# A nanobody against a lipocalin-like domain

A site that mixes hydrocarbon with charge poses a double problem: a binder must cover the nonpolar surface while satisfying the polar groups that lose their water. Such a site lay on a lipocalin-like domain-containing protein from Alphaproteobacteria, where mostly hydrophobic strands were bordered by loops bearing arginine, aspartate and glycine. Nothing was measured in a laboratory; every structure and outcome here was computed.

The target sequence: MLLISAQGHADPGPGGPFHGLSGHWSGAGTITMANGATARIRCKATYAVNATGKSVQQTLRCASDSYRLEINSNVISEGGSLSGSWAEATRGVSGNISGRASGAEIVANVAGGGFTARLDVRIQGERQSVTIRPQGGTDVTAVSIALRKG

The starting nanobody: EVQLVESGGGVVQPGGSLRLSCAASGFTISTYPMYWYRQAAGIERELIAYITSVGRTKYVDSVKGRFTISRDNSENTMYLQMNSLRAEDTGLYYCARPYYESIFNDEPPQDNLHWGQGTLVTVSS

The two are predicted to dock like this:
């Protein structure tokens, strides 16, 4: 008697890895420099997530007296593996994103324009934390951002 | 208001030295990267050196070893010490500051810079 596997297609999930991100987020963060100096920033993020939760378009704007970030990114998830692109408007730099999403955590590497960094995003309900750890090309050693939905 | 005023330009013989100053007002000079550019007649402005907010410096190859960028935070002034000057160093020298600091690389932006008025350096033959 021949056994037939019913695992031809993936199960419909409860939503893709980006499902909980959709909407508008705001909050604050801290930039840490190699000499130990810090700067506070205020941030707003908008996420447009597709119906399956596996594709996201992000706009992130952060500002302080001396810093400004205006980032647009597009990321696709396939089997939890992430790929995408980013562009930052105030410096005209752009590059690629690669990483993984698992549960409420996104861990990625970003690269382009002489910049590389690790990115960790954790989502817990209507709270989100973003940590950026540059790996070279800048005097910034960490950026930590805390966001809330709304 | 952000202002940058260069001074110290002049006429010098080949092999001579000059020290340029960039006096800043409206901001604290150590909170931004600062740039030196030069413009020879008929050529676009070119970046020649910069100093980051934490004090790290970089130079283009044509001036490396001859020019030294520094700053004095108590005077809110950046300097360019130019030694072993050559005829090809003749031009208008500008200091610049970006509108904002970046978390990205150290390179200056293509746009969104505050500029000084420039100071002329002439290396006579």
């Amino acid at each position: 008697m021949l056994l037939i596997s019913a695992q031809g297609h993936a199960d419909p999930g409860p939503g893709g890895p980006f499902h909980g991100l959709s909407g508008h987020w705001s909050g604050a963060g801290t930039i840490t420099m190699a000499n130990g100096a810090t700067a506070r920033i205020r941030c707003k993020a908008t996420y447009a997530v597709n119906a399956t939760g596996k594709s996201v378009q992000q706009t992130l704007r952060c500002a302080s007296d001396s810093y400004r970030l205006e980032i647009n990114s597009n990321v696709i998830s396939e089997g939890g593996s992430l790929s995408g692109s980013w562009a930052e408007a105030t410096r005209g730099v752009s590059g690629n994103i690669s990483g993984r999403a698992s549960g409420a955590e996104i861990v990625a590497n970003v690269a382009g324009g002489g910049f590389t960094a690790r990115l960790d995003v954790r989502i817990q309900g209507e709270r989100q934390s973003v940590t950026i750890r540059p790996q070279g090309g800048t005097d910034v050693t960490a950026v930590s951002i805390a966001l809330r939905k709304g | 208001e952000v202002q940058l005023v260069e001074s110290g330009g002049g006429v010098v013989q080949p092999g001579g030295s000059l020290r340029l100053s960039c006096a800043a007002s409206g901001f604290t000079i150590s909170t931004y990267p600062m740039y030196w550019y030069r413009q020879a007649a008929g050529i676009e402005r070119e970046l020649i050196a910069y100093i980051t907010s934490v004090g790290r410096t970089k130079y283009v190859d044509s001036v490396k070893g001859r020019f030294t960028i520094s700053r004095d935070n108590s005077e809110n002034t950046m300097y360019l010490q130019m030694n072993s000057l050559r005829a090809e160093d003749t031009g208008l020298y500008y200091c610049a500051r970006p509108y904002y600091e970046s978390i990205f690389n150290d390179e200056p932006p293509q746009d969104n810079l505050h500029w000084g008025q420039g100071t002329l350096v002439t290396v006579s033959s």

Residues are numbered sequentially along each chain, not by an antibody scheme. In the starting model, Ile103 and Phe104 of the binder's CDR3 loop lay against the strands, while its CDR2 loop met the target's Met33, Asn35 and Asp139. Each mutant was made from, and compared with, the best design so far, called the incumbent.

## Footholds of CDR2 and CDR3

Aspartate in place of the binder's Thr52 was predicted to impair binding severely. Threonine had formed a hydrogen bond with the target's Asp139, whereas aspartate found no lasting partner. The binder's Val54 also lost touch with the target's Met33 and Asn35, as did the binder's Tyr32 with the target's Ser66. Repulsion between the carboxylates probably loosened this edge.

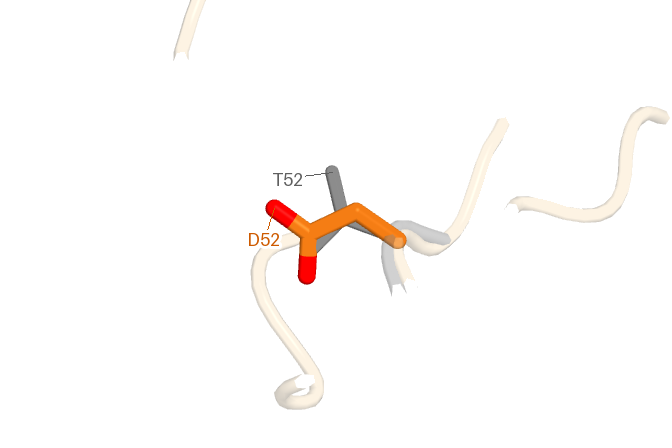
Aspartate in place of Thr52, with the old binder laid onto the new pose, the old side chain gray and the new orange; target residues, blue in other close-ups, are too distant to appear. Only one of the repeated predictions is pictured each time, with dashes for its possible hydrogen bonds; a bond that most other predictions lack is treated as absent in the text.

Glutamine in place of the binder's Ser102 was expected to give a weaker binder. Serine had rested against the target's Arg91, but glutamine held no steady contact, and the nanobody adopted a different pose. The longer side chain may not have fitted the space that serine occupied.

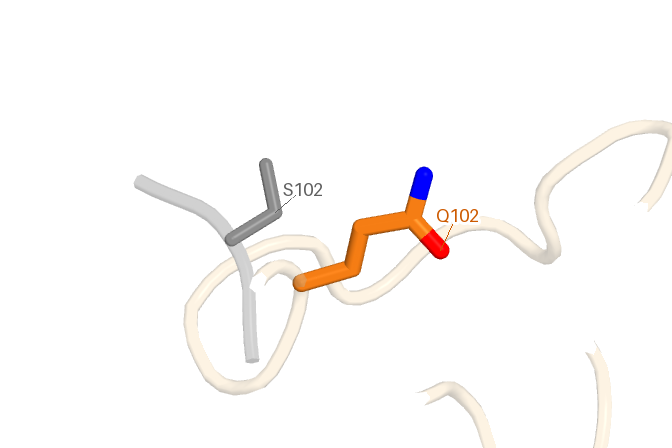
Glutamine in place of Ser102, with the old binder laid onto the new pose and no target residue near enough to draw.

With tryptophan in place of the binder's Phe104, predicted binding fell sharply. The phenyl ring had nestled among the target's Leu69, Ile71, Trp86, Glu88, Val93 and Phe115, a largely nonpolar pocket. The mutant could not be placed reliably on the target, which suggested that the pocket selected for shape as well as hydrophobicity.

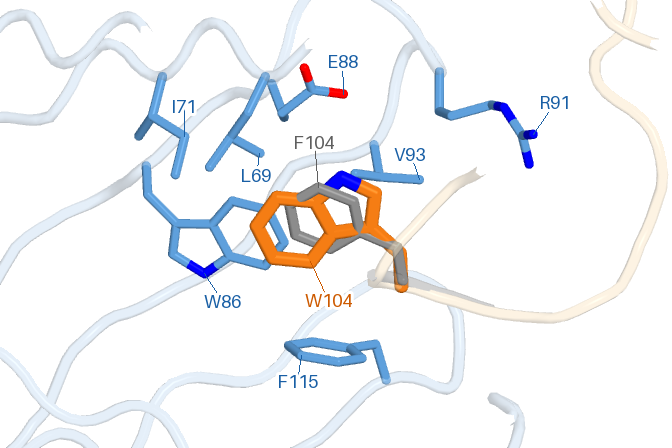
Tryptophan in place of Phe104, with target residues including Leu69, Trp86, Val93 and Phe115.

Tyrosine in place of the binder's Ser102 was predicted to impair binding. It kept serine's contact with the target's Arg91 and reached the neighbouring Thr90 as well. Touching more of the target was not enough, perhaps because accommodating the ring cost more than the contact returned. The starting design remained the incumbent.

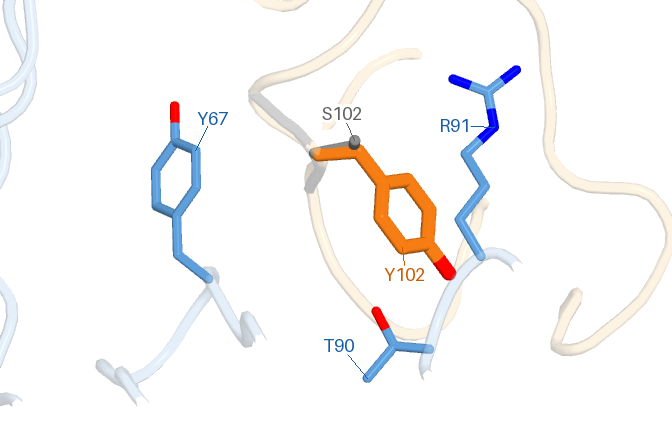
Tyrosine in place of Ser102, beside the target's Tyr67, Thr90 and Arg91.

## The rim of the site

Leucine in place of the binder's Glu101 was predicted to improve binding, and this mutant became the incumbent. The main-chain hydrogen bond to the target's Ser66 survived, as did contact with its Tyr67, and leucine now leaned on Ser66 too. Elsewhere, the binder's Tyr32 and Val54 parted from the target's Ser66 and Met33, respectively. One plausible benefit was the removal of a carboxylate, which is costly to shield from water without a positive partner.

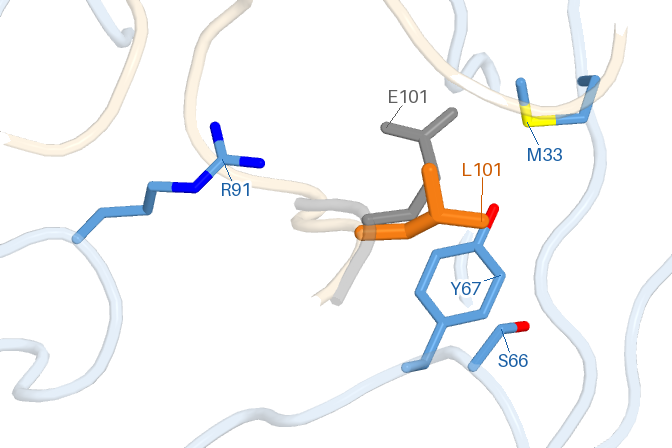
Leucine in place of Glu101, with the target's Met33, Ser66, Tyr67 and Arg91.

A mutant with leucine in place of Val54 was expected to be a stronger binder, and the substitution was carried forward. Valine had touched the target's Asn35 and Asp139, bonding to the latter through its backbone. Leucine preserved all this and extended to the target's Met33 and Ala34, so its extra reach probably covered nonpolar surface more fully. The binder also gained a hydrogen bond from its Asn112 to the backbone of target Thr90, while its Thr52 stopped pressing on target Asp139 and its Tyr100 lost a backbone bond to target Arg91.

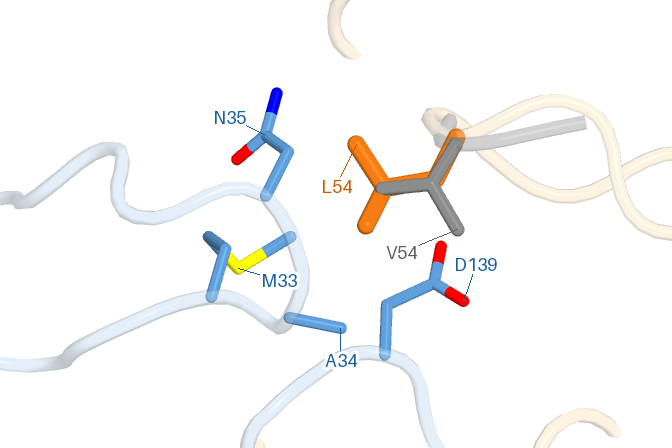
Leucine in place of Val54, beside the target's Met33, Ala34, Asn35 and Asp139.

Arginine in place of the binder's Leu101 left predicted binding about the same, and leucine was retained. Arginine reproduced the contacts with the target's Ser66 and Tyr67 and added a hydrogen bond to Tyr67. Its aliphatic stem could apparently stand in for leucine, while the new bond may merely have replaced one to water.

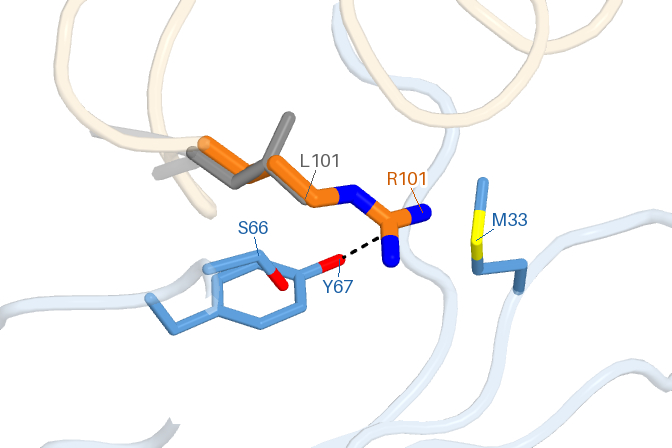
Arginine in place of Leu101, with the target's Met33, Ser66 and Tyr67.

Phenylalanine in place of the binder's Arg56 was predicted to impair binding. A salt bridge with the target's Asp139 gave way to a glancing contact, and the binder's Asn105 drew away from the target's Gly114. An uncharged ring presumably offered the carboxylate little in exchange for its counterion.

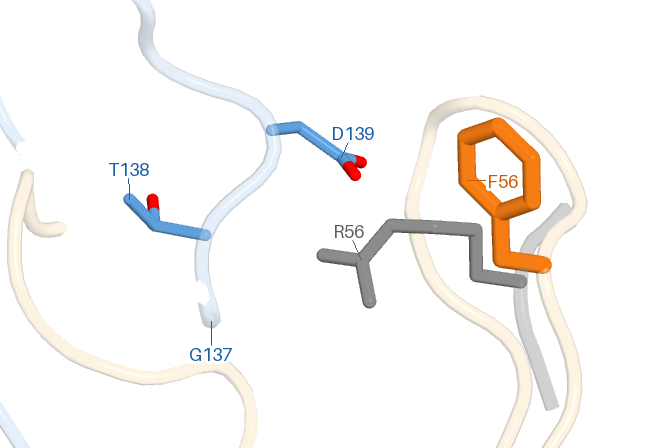
Phenylalanine in place of Arg56, near the target's Gly137, Thr138 and Asp139.

Glutamate in place of the binder's Ser102 was expected to make a much weaker binder. Like serine, it lay against the target's Arg91, so the contacts alone did not explain the loss. Notably, no salt bridge formed: a nearby opposite charge did not guarantee a usable geometry.

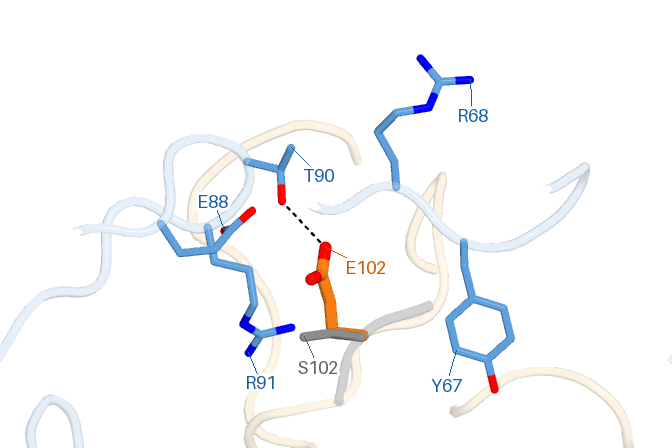
Glutamate in place of Ser102, with the target's Tyr67, Arg68, Glu88, Thr90 and Arg91.

## The N-terminal side of CDR3

Glycine in place of the binder's Pro98 was predicted to impair binding greatly. Proline had made no persistent contact with the target, yet without it no dependable pose emerged. Its ring restricts the backbone, and it may have served to hold CDR3 in the shape that fitted the site.

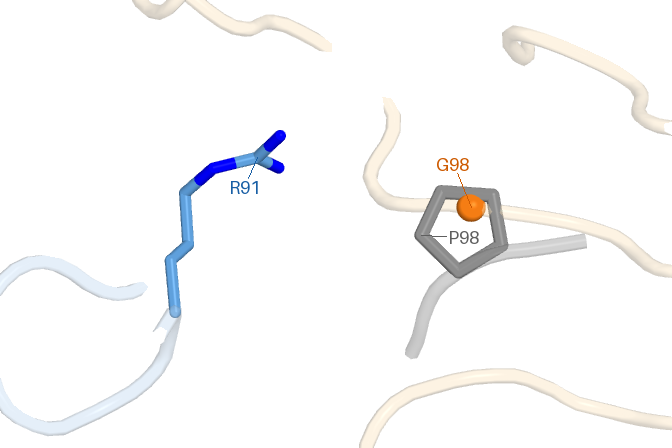
Glycine in place of Pro98, with the target's Arg91.

With glutamine in place of the binder's Leu101, binding was expected to be essentially unchanged, and the incumbent stood. Glutamine maintained the main-chain bond to the target's Ser66, lay against that residue and Tyr67, and added hydrogen bonds to both. Since leucine, arginine and glutamine fared alike, the earlier gain probably owed more to losing glutamate's charge than to adding hydrophobicity.

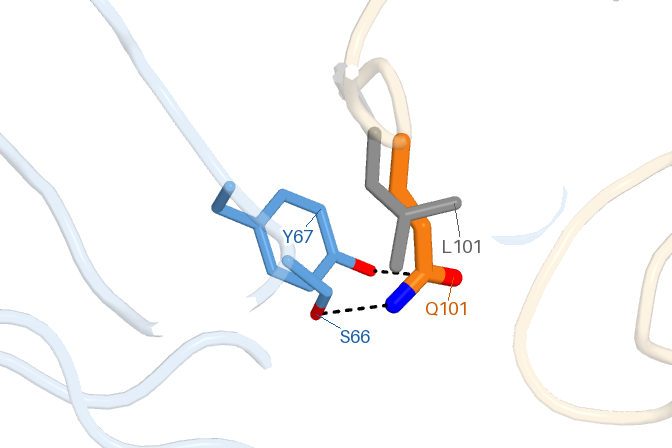
Glutamine in place of Leu101, beside the target's Ser66 and Tyr67.

Aspartate in place of the binder's Ser102 brought a large drop in predicted binding. The residue left the target's Arg91 to touch and hydrogen-bond with its Thr138, and the binder's Pro109 lost Arg91 too. Every replacement for serine had been larger and had fared worse, the acids worst, suggesting a confined position that was especially intolerant of negative charge.

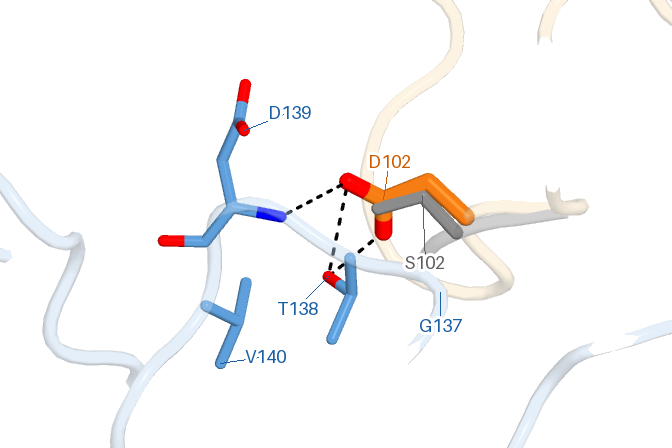
Aspartate in place of Ser102, with the old binder laid onto the new pose near the target's Gly137, Thr138, Asp139 and Val140.

The mutant with histidine in place of Tyr100 was expected to be a far weaker binder. Tyrosine had hydrogen-bonded to the target's Arg68 and rested against both it and Thr90. Histidine instead met the target's Gly137 in a shifted pose. The smaller ring probably could not match tyrosine's reach or its broad contact with arginine.

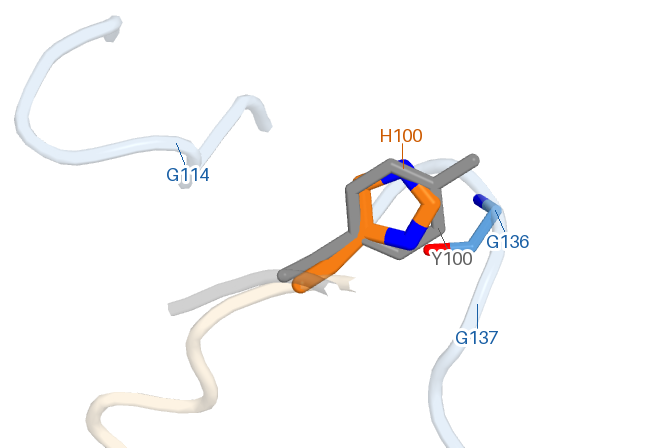
Histidine in place of Tyr100, with the old binder laid onto the new pose near the target's Gly114, Gly136 and Gly137.

## CDR2 and the target's Asp139

Valine in place of the binder's Arg56 was predicted to weaken binding. It only grazed the target's Asp139, and the binder's Asn105 again lost the target's Gly114. That a small branched residue and a large aromatic one had the same effect pointed to the missing salt bridge as the common cause.

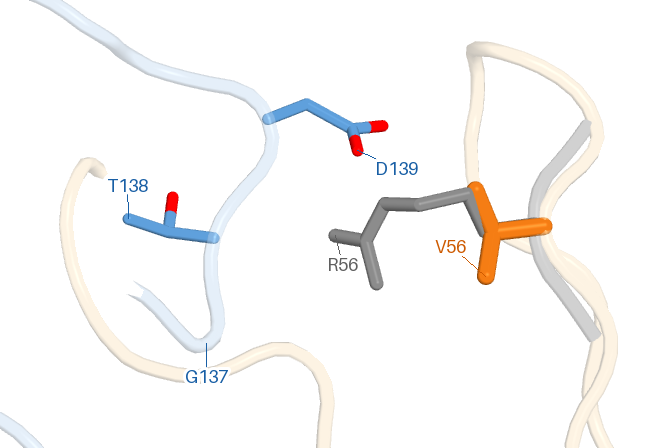
Valine in place of Arg56, near the target's Gly137, Thr138 and Asp139.

Alanine in place of the binder's Ser53 made no appreciable difference to predicted binding and was not kept. Serine's hydrogen bond to the target's Asp139 was replaced by one from the alanine backbone, and the binder's Arg56 gained contact with the target's Thr138. The hydroxyl seemed dispensable, perhaps because Asp139 had other donors at hand.

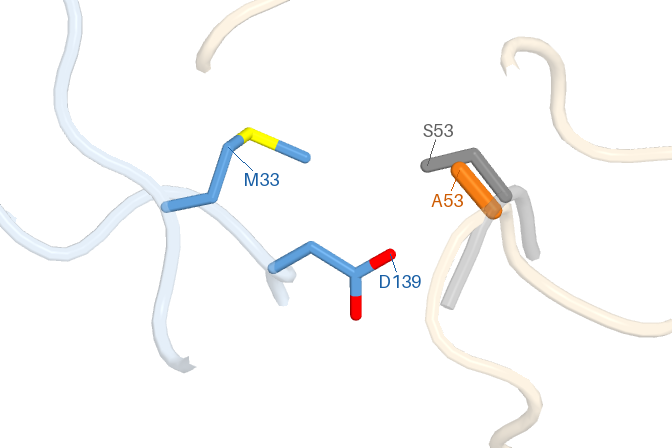
Alanine in place of Ser53, with the target's Met33 and Asp139.

## CDR3, the pocket and its flanking loops

With arginine in place of its Phe104, the nanobody was expected to be a weaker binder. Of the ring's partners in the target pocket, arginine retained only Phe115. It hydrogen-bonded to the backbone of the target's Gly113 and, through its own backbone, to the target's Arg91. Binder residues Tyr100, Leu101 and Ile103 gained contacts while Asn105 and Asp106 lost them. The new polar bonds apparently did not repay the loss of nonpolar burial.

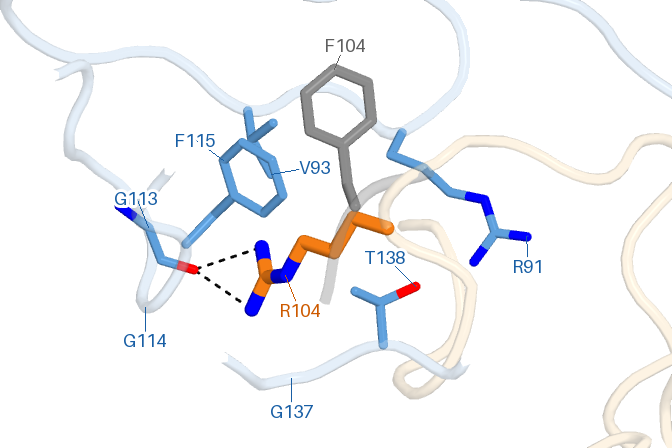
Arginine in place of Phe104, with target residues including Arg91, Val93, Gly113 and Phe115.

Tryptophan in place of the binder's Pro98 was predicted to impair binding severely. Unlike proline, it reached the target's Arg91, but the pose moved, and the binder's Asn105, Pro109 and Asn112 lost their respective contacts with the target's Gly114, Arg91 and Thr90. Heavy losses with both the smallest and the largest residue supported a conformational role for proline.

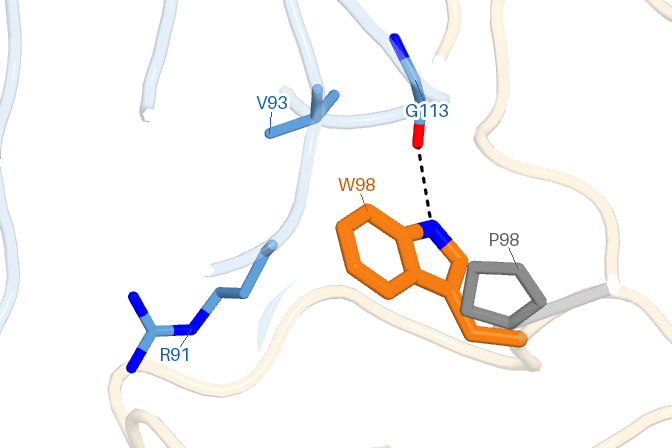
Tryptophan in place of Pro98, with the old binder laid onto the new pose near the target's Arg91, Val93 and Gly113.

Aspartate in place of the binder's Asn105 was predicted to improve binding, giving a new incumbent. Asparagine had engaged the target's Gly113 and Gly114. Aspartate settled instead against the target's Thr138 and Asp139, hydrogen-bonding to the former and to the backbone of the latter. These bonds may have outweighed the like charge of Asp139 nearby, although the surrounding network also changed. The binder's Tyr100 and Leu101 gained backbone bonds to the target's Arg91 and Arg68, respectively, while the binder's Ser53, Phe104 and Asp106 gave up hydrogen bonds to the target's Gly137–Asp139 loop.

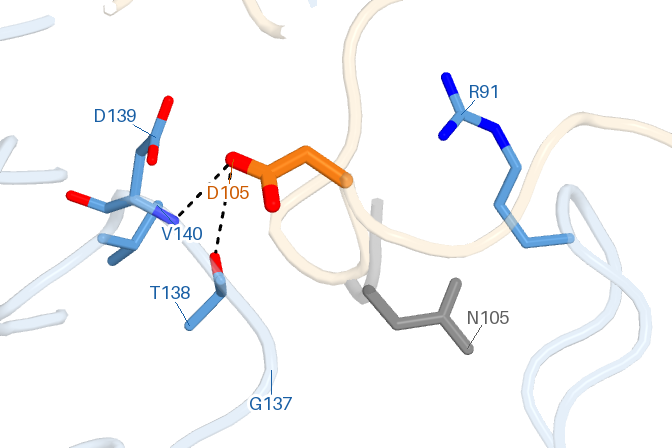
Aspartate in place of Asn105, with the old binder laid onto the new pose near target residues including Arg91, Thr138 and Asp139.

## The interface as a whole

The best design combined leucine in place of Val54, leucine in place of Glu101 and aspartate in place of Asn105. It was expected to be a far stronger binder than the starting nanobody, and its interface was modelled with confidence.

Its sequence: EVQLVESGGGVVQPGGSLRLSCAASGFTISTYPMYWYRQAAGIERELIAYITSLGRTKYVDSVKGRFTISRDNSENTMYLQMNSLRAEDTGLYYCARPYYLSIFDDEPPQDNLHWGQGTLVTVSS

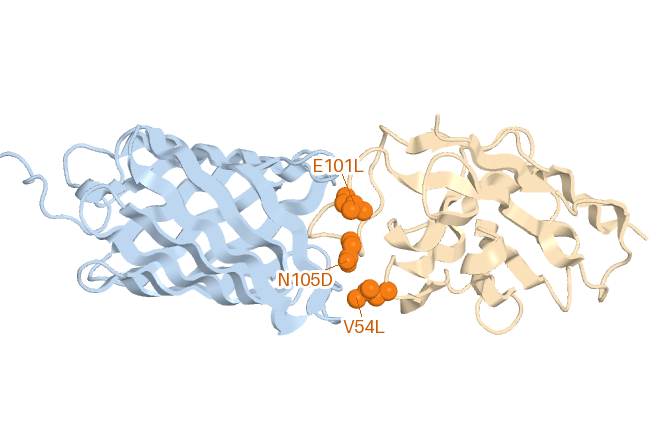
The whole final complex, with the target pale blue, the binder pale orange and the side chains that differ from the start as orange spheres.

The predictions favoured a hydrophobic centre of well-defined shape. The binder's Phe104 occupied the pocket lined by the target's Leu69, Trp86, Val93 and Phe115. Beside it the binder's Ile103, never varied, covered the target's Ile31, Leu69, Val140 and Val143. In support, CDR3 did best with proline at 98, tyrosine at 100 against the target's Arg68, and a small, neutral serine at 102 against the target's Arg91.

At the rim, the predictions favoured a hydroxyl at binder position 52 and a positive charge at 56, both serving the target's Asp139. Leucine at 54 reached the target's Met33 and Ala34, and aspartate at 105 accepted hydrogen bonds from the target's Thr138–Asp139 loop. Binder position 101 bonded through its main chain and took leucine, glutamine or arginine about equally well.

The choices to avoid in the binder were acids at 52, 101 and 102, added bulk at 102, nonpolar residues at 56, histidine at 100, tryptophan or arginine at 104, and the loss of Pro98, even though that residue held no steady contact with the target.